Editing a nanobody against a DUF2849 protein

The target is a DUF2849 domain-containing protein from a Deltaproteobacteria bacterium, possibly just one domain of it: MPPATHWVVTASFTDDGSNAYRRADGTWSRALAEAGLLTEEATGKVHAAQAVADEQRLISDPYVIEVHASDSKVEALSARERIRATGPTVPIRRPDSGLRR

The starting binder is a 120-residue nanobody: QVQLQESGGGLVQAGGSLRLSCAASGSISRIKDMGWYRQAPGKQRELLASIRRSGYADYADSVKDRFTISRDNAKNTVYLQINSLKPEDTAVYYCNSENLGPDFSVEDYWGQGTQVTVSS

The two are predicted to dock like this:
């Protein structure tokens, strides 16, 4: 069976610019695998708009991306978003690389 | 709209280096990411690297040891340093901007490309 189409809200953490993914409970994770999967793109757009209004201190530039989900695997459709998702999840880099949390 | 102008391509011998530049103009306030792709004859366009407004960079595994992307936000210009070039790196290199739309989706804009030719 081909993976089913879902949507995820993603953004950047304001403090270090690292990737953020919105969980189903409205908190933010650095891991795409923990993202809340949406069945409608419009729902993601509502969440992104709320994040701009209410969460500017925590995240910036929220937007909606398409993913395919099957079993326990989530994969972004676009190559750029797949590469972004494979970045470090724990920032133990030099301070000038800015990865924290 | 965003206009993208690439430069810096050319003919280079294997083992050599080039620095590609891409200047953005137009509606640049909406640019979320800029990146570089390449397309060899008969092949699909492939992502090489992208860089966020913050300077955080992402690379394809195939090039991460040889290519470096950087960004000058004041000049709205992105650079790709391509080192240790091989004949298989011969391609047209395209600059891309990924803009955040008002509906929280992304829009892609493309430059016209710059040719890189690596002779053996």
């Amino acid at each position: 069976m081909p993976p089913a189409t879902h949507w995820v809200v993603t953004a950047s953490f304001t403090d270090d610019g690292s990737n953020a993914y919105r969980r189903a409970d409205g908190t933010w994770s650095r891991a795409l695998a923990e993202a809340g999967l949406l069945t409608e793109e419009a729902t993601g757009k509502v969440h992104a708009a709320q994040a701009v209004a209410d969460e500017q201190r925590l995240i910036s530039d929220p937007y909606v991306i398409e993913v395919h989900a099957s079993d326990s695997k989530v994969e972004a459709l676009s190559a750029r978003e797949r590469i972004r998702a494979t970045g470090p999840t724990v920032p133990i880099r030099r301070p000038d690389s800015g990865l924290r949390r | 709209q965003v206009q993208l102008q690439e430069s810096g391509g050319g003919l280079v011998q294997a083992g050599g280096s080039l620095r590609l530049s891409c200047a953005a103009s137009g509606s640049i306030s909406r640019i979320k990411d800029m990146g570089w792709y390449r397309q060899a004859p008969g092949k699909q366009r492939e992502l090489l690297a992208s860089i966020r407004r913050s300077g955080y960079a992402d690379y394809a595994d195939s090039v991460k040891d040889r290519f470096t992307i950087s960004r000058d936000n004041a000049k709205n210009t992105v650079y790709l340093q391509i080192n240790s070039l091989k004949p298989e790196d011969t391609a047209v290199y395209y600059c891309n901007s990924e803009n955040l739309g008002p509906d929280f989706s992304v829009e892609d804009y493309w430059g016209q490309g710059t040719q890189v030719t690596v002779s053996s």

On one side of the site, the target offers a helix carrying Arg80, Ile83 and Arg84, with Gly17 and Asn19 on a strand nearby. Asp61, Tyr63 and Val64 lead across to a helical patch of Lys45, Ala48, Ala49 and Val52. Residues are numbered sequentially along each chain, not by an antibody scheme. All structures and binding effects here are computed, and none has been measured.

1. With K32W, the binder's predicted grip on the target loosens. In CDR1, Lys32 rests against the target's Tyr63 and hydrogen-bonds to it. Tryptophan lies against target Tyr63 and Asp61 but loses that bond, which may matter more than the added bulk. The binder's Asp33 gains a salt bridge to target Arg80, without rescuing the variant.

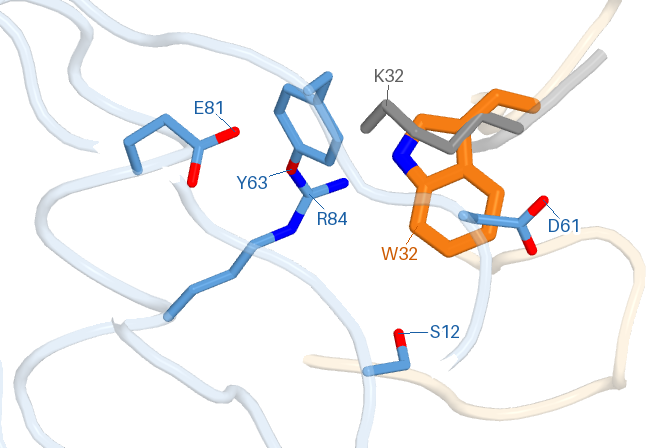
K32W near target Asp61, Tyr63 and Arg84, with the old side chain in gray, the new one in orange and target residues in blue. Only one of the repeated predictions is pictured each time, with dashes for its possible hydrogen bonds; a bond that most other predictions lack is treated as absent in the text.

2. Predicted affinity for D33L is severely compromised. Asp33, also in CDR1, forms a salt bridge with the target's Arg84. With leucine there is no reliable model of the complex, so new contacts cannot be read. Replacing an arginine's charged partner with a hydrocarbon is a plausible cause.

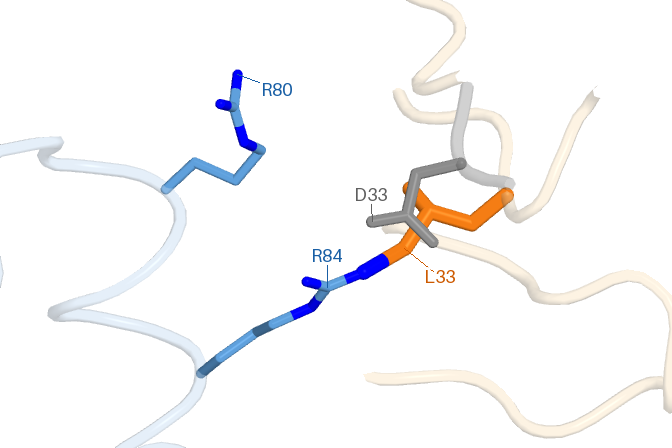
D33L beside target Arg80 and Arg84.

3. F104L is expected to make a looser binder than the best design so far. Phe104 in CDR3 covers the target's Lys45, Ala48, Ala49 and Val52, while its backbone hydrogen-bonds to that of target Val64. Leucine keeps only the alanine contacts and loses the bond, suggesting a poorer fit to this broad patch. A new hydrogen bond from binder Tyr56 to target Thr89 does not compensate.

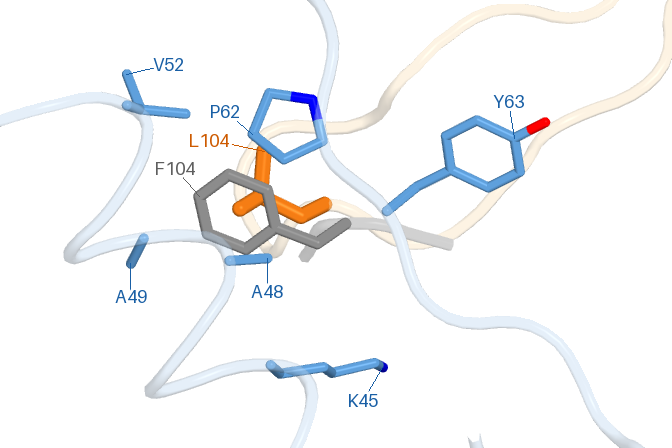
F104L near target Lys45, Ala48, Ala49 and Val52.

4. Computed binding strength for E98P is lower than for the best design so far. Glu98 in CDR3 lies along the target's Arg80 and pairs with its charge, despite the nearby negative charge of target Glu81. Proline keeps the touch but loses the salt bridge, and may also reshape the loop. The binder's Lys32 meanwhile leaves target Tyr63 for Asp61, so the cost may not be purely local.

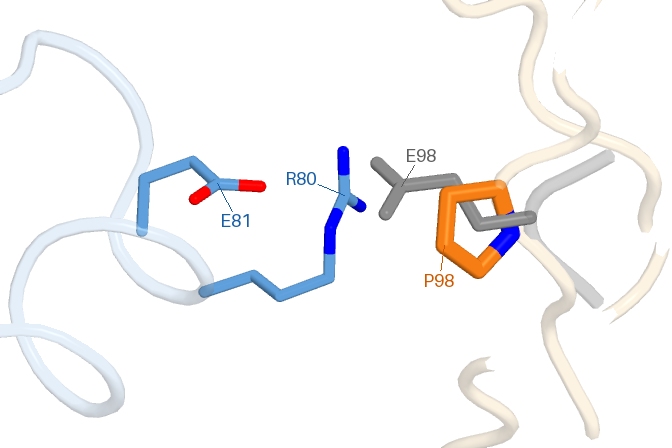
E98P beside target Arg80 and Glu81.

5. Should K32V+R52L be adopted, the target is predicted to be held far more weakly. Arg52 in CDR2 hydrogen-bonds to the target's Asn19 and Gly17 backbone, and binder Lys32 to target Tyr63. Neither replacement side chain can form such bonds. The complex cannot be modelled with confidence, and the loss cannot be assigned to either edit alone.

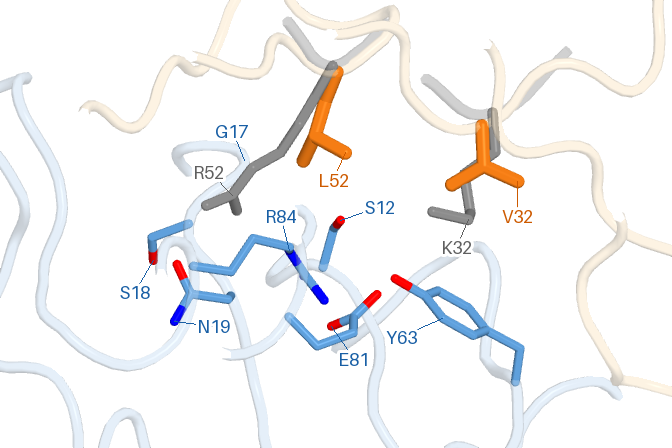
K32V+R52L near target Gly17, Asn19, Tyr63 and Arg84.

6. The modelled grip of Y59F+L100P loosens. In CDR2, Tyr59 only grazes the target's Ile83, whereas phenylalanine settles against target Val90. In CDR3, Leu100 covers target Asp61 and Tyr63, and proline keeps only Tyr63. Reduced coverage or a stiffer loop could be responsible, though the edits are not tested separately.

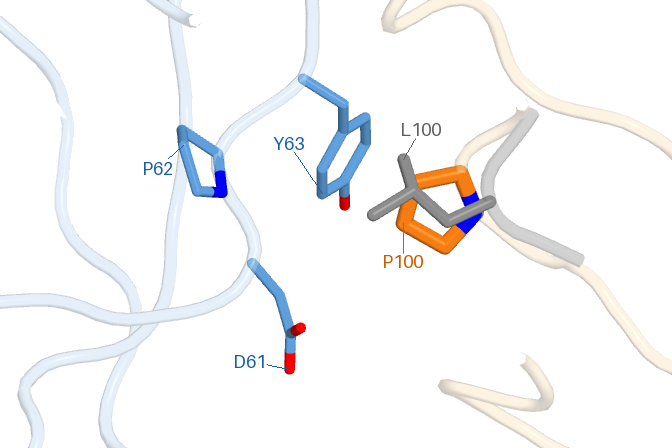
L100P near target Asp61, Pro62 and Tyr63.

7. For D58E+E98D, predicted affinity is essentially unaltered. At CDR2 position 58, the longer glutamate extends the contact with the target's Arg84 to Ile83 and Pro88. At binder position 98, the shorter aspartate still forms the salt bridge to target Arg80, which also gains a hydrogen bond from binder Ser50. Both edits preserve the charge, which may explain the tolerance. Neither is kept.

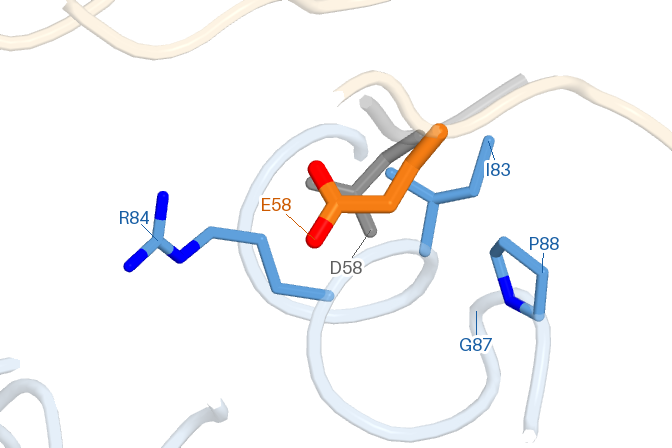
D58E near target Ile83, Arg84 and Pro88.

8. R52K+N96R is expected to leave the binder neither tighter nor looser. Lys52 keeps the bonds to the target's Gly17 and Asn19 and adds Ser12, but remains a positive charge near target Arg84. In CDR3, Arg96 trades a hydrogen bond to target Arg80 for a like-charge encounter with it. Binder Asp33 switches its salt bridge from Arg84 to Arg80. Gains and losses may cancel, and the pair is set aside.

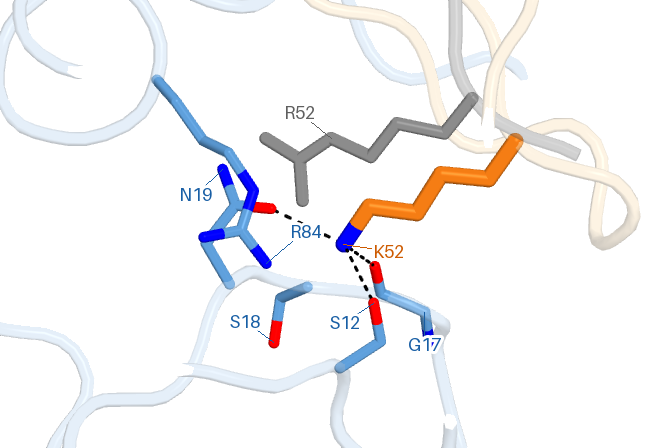
R52K near target Ser12, Gly17, Asn19 and Arg84.

9. Predicted binding strength for F104G falls below that of the best design so far. Glycine retains the backbone bond to the target's Val64 but gives up the side-chain packing on the helical patch. That bond alone appears insufficient, even with binder Tyr59 now touching target Val90.

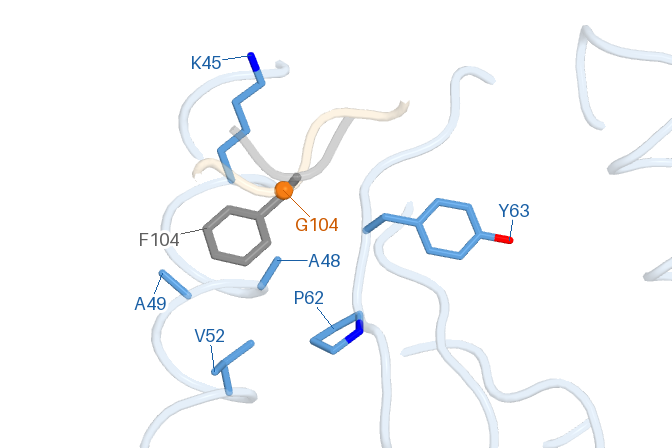
F104G near target Lys45, Ala48, Ala49 and Val52.

10. With S54G+Y56F, the target should be held about equally tightly, as modelled. Both CDR2 residues start at the fringe, with Ser54 brushing the target's Gly17 and Tyr56 brushing Gly17 and Pro88. Glycine makes no lasting contact, while phenylalanine rests on target Asp16 and Gly17. The exchange brings no clear benefit, so the starting design remains the best so far.

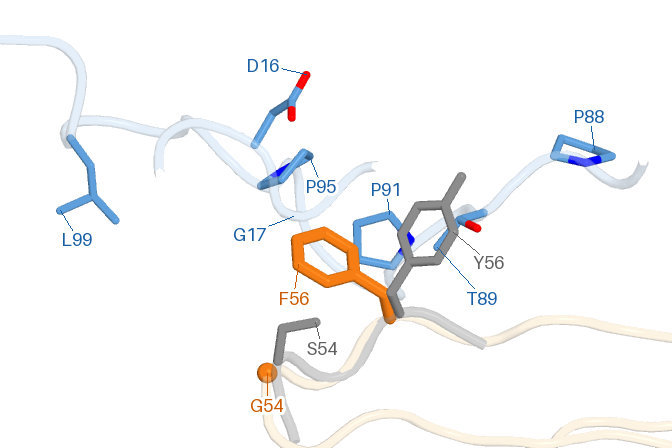
S54G+Y56F near target Asp16, Gly17, Pro88 and Thr89.

11. D33Q loosens the computed grip. Glutamine touches the target's Arg80 but cannot replace aspartate's salt bridge to Arg84. The loss is milder than with leucine, suggesting that polarity helps here but a negative charge suits these arginines better.

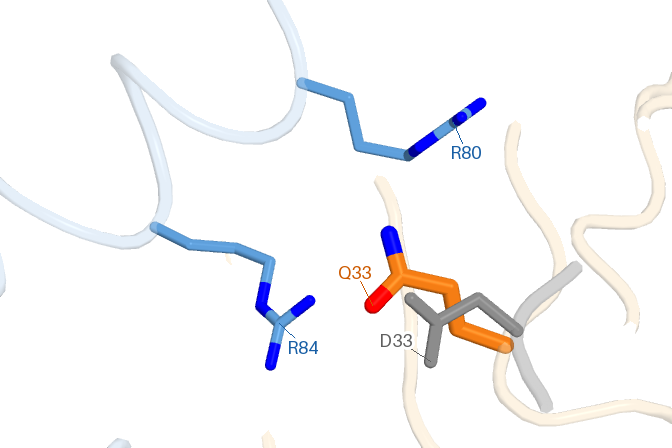
D33Q beside target Arg80 and Arg84.

12. Predicted affinity improves with R52N. Asparagine keeps the hydrogen bond to the target's Gly17 backbone, while giving up the bond to Asn19 and the contact with Arg84. It also removes a positive charge beside Arg84, something lysine did not do, and that relief may explain the gain. Elsewhere, binder Asp33 moves its salt bridge to target Arg80, and binder Arg53 settles against target Asp61. This becomes the best design so far.

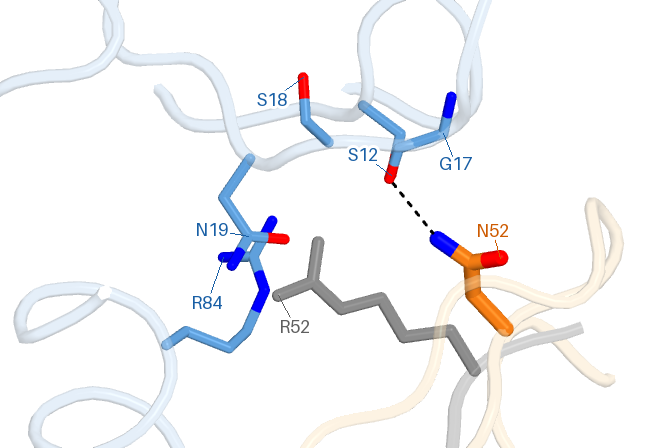
R52N near target Gly17, Asn19 and Arg84.

13. S105T, added to R52N, is expected to make a tighter binder. Ser105 in CDR3 has no persistent target contact, and threonine only skims the target's Glu41 and Lys45. Such light contacts do not explain the gain, although a branched side chain might steady the loop. The edit is carried forward.

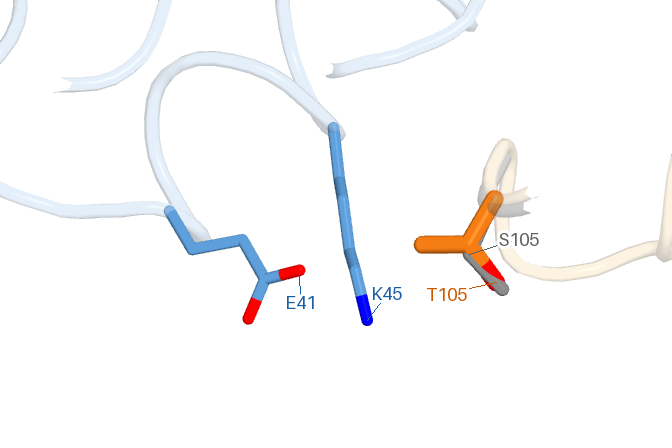
S105T near target Glu41 and Lys45.

14. Computed binding strength for G101L+V106T is higher than for the best design so far. Neither glycine nor leucine at CDR3 position 101 holds a contact with the target, and Thr106 rests on target Tyr63 as valine did. Elsewhere, binder Phe104 regains its contact with target Val52, and binder Asp108 its salt bridge to target Arg80. The loop may be better seated, though neither edit can be credited alone. Both are kept.

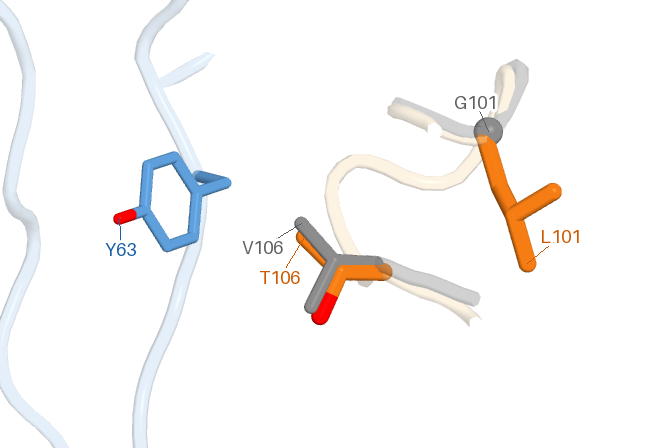
G101L+V106T with target Tyr63.

15. Should F104G be adopted on this updated design, the target is predicted to be held more weakly. The backbone bond to the target's Val64 again survives, while the contacts with Ala48, Ala49 and Val52 vanish. The accumulated edits do not appear to make the ring dispensable.

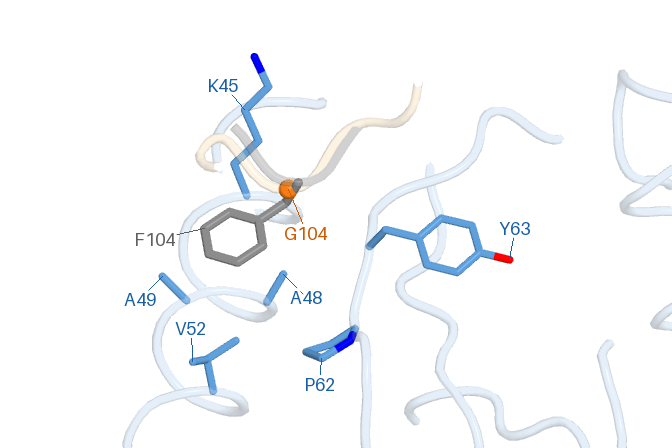
F104G on the updated design, near target Ala48, Ala49 and Val52.

16. The predicted grip of F104M loosens. Methionine preserves the contacts with the target's Ala48, Ala49 and Val52 and the backbone bond to Val64, and even reaches Lys45. The contacts alone do not account for the loss. A flat, rigid ring may fit this surface better than a flexible chain.

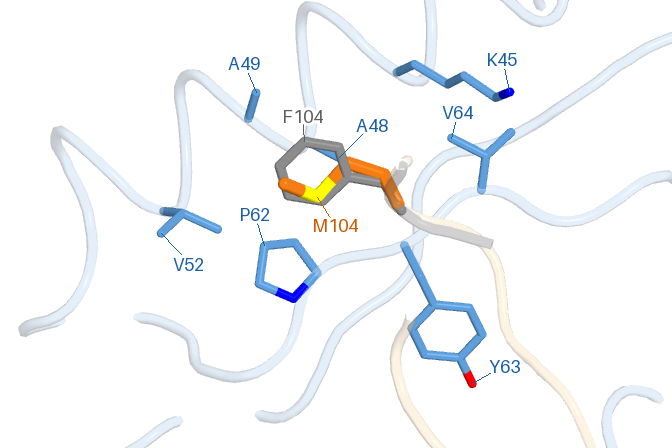
F104M near target Lys45, Ala48, Ala49, Val52 and Val64.

17. D58A leaves predicted affinity about where it was. By now, binder Asp58 hydrogen-bonds to the target's Asn19 and leans on Arg84, whereas alanine only grazes target Ile83, Arg84 and Thr89. Binder Asn96 also loses its bond to target Arg80. These contacts seem to contribute little on balance, and the edit is not kept.

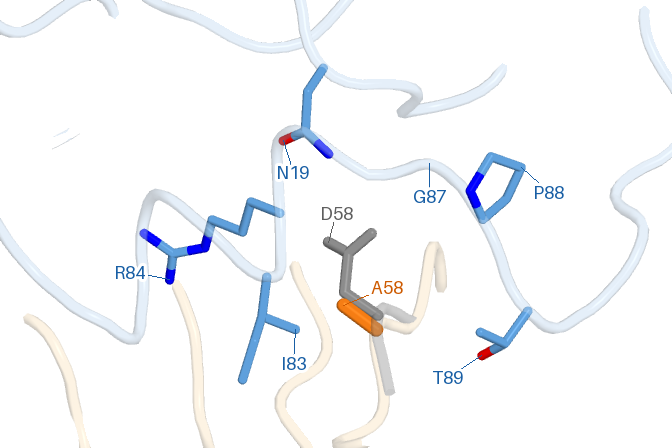
D58A near target Asn19, Ile83, Arg84 and Thr89.

The best design overall carries R52N+G101L+S105T+V106T. Its interface is modelled with confidence, and it is predicted to bind far better than the starting nanobody.

Its sequence is: QVQLQESGGGLVQAGGSLRLSCAASGSISRIKDMGWYRQAPGKQRELLASINRSGYADYADSVKDRFTISRDNAKNTVYLQINSLKPEDTAVYYCNSENLLPDFTTEDYWGQGTQVTVSS

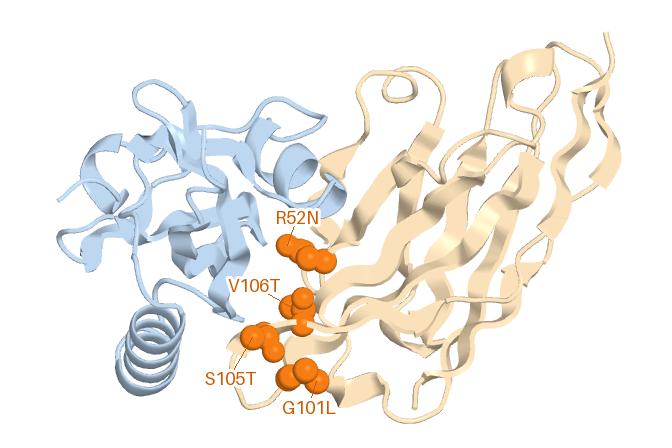
The final complex, with the target in pale blue, the binder in pale orange and side chains that differ from the start as orange spheres.

So what does this target want? Around its Arg80 and Arg84, the predictions favor negative charge. In the final model, binder Asp33, Glu98 and Asp108 all pair with Arg80. At binder position 52 they favor a small, neutral hydrogen-bonding residue, asparagine, which reaches the target's Gly17 backbone and Ser12 without putting a positive charge beside Arg84.

On the target's Ala48, Ala49 and Val52 they favor binder Phe104, ahead of leucine, methionine or glycine. Target Tyr63 is well served by a hydrogen bond from binder Lys32 and packing from Leu100 and Thr106, while binder Arg53 and Asp103 pair with target Asp61 and Lys45. Threonine is preferred to serine at binder position 105, Leu101 is supported only together with Thr106, and position 58 is forgiving.

The predictions argue against neutralizing the binder's Asp33, removing its Phe104 ring, or placing tryptophan at 32 or proline at 98. Hydrophobic residues at both 32 and 52 fare especially poorly. Extra contacts alone are no guarantee of a better predicted binder.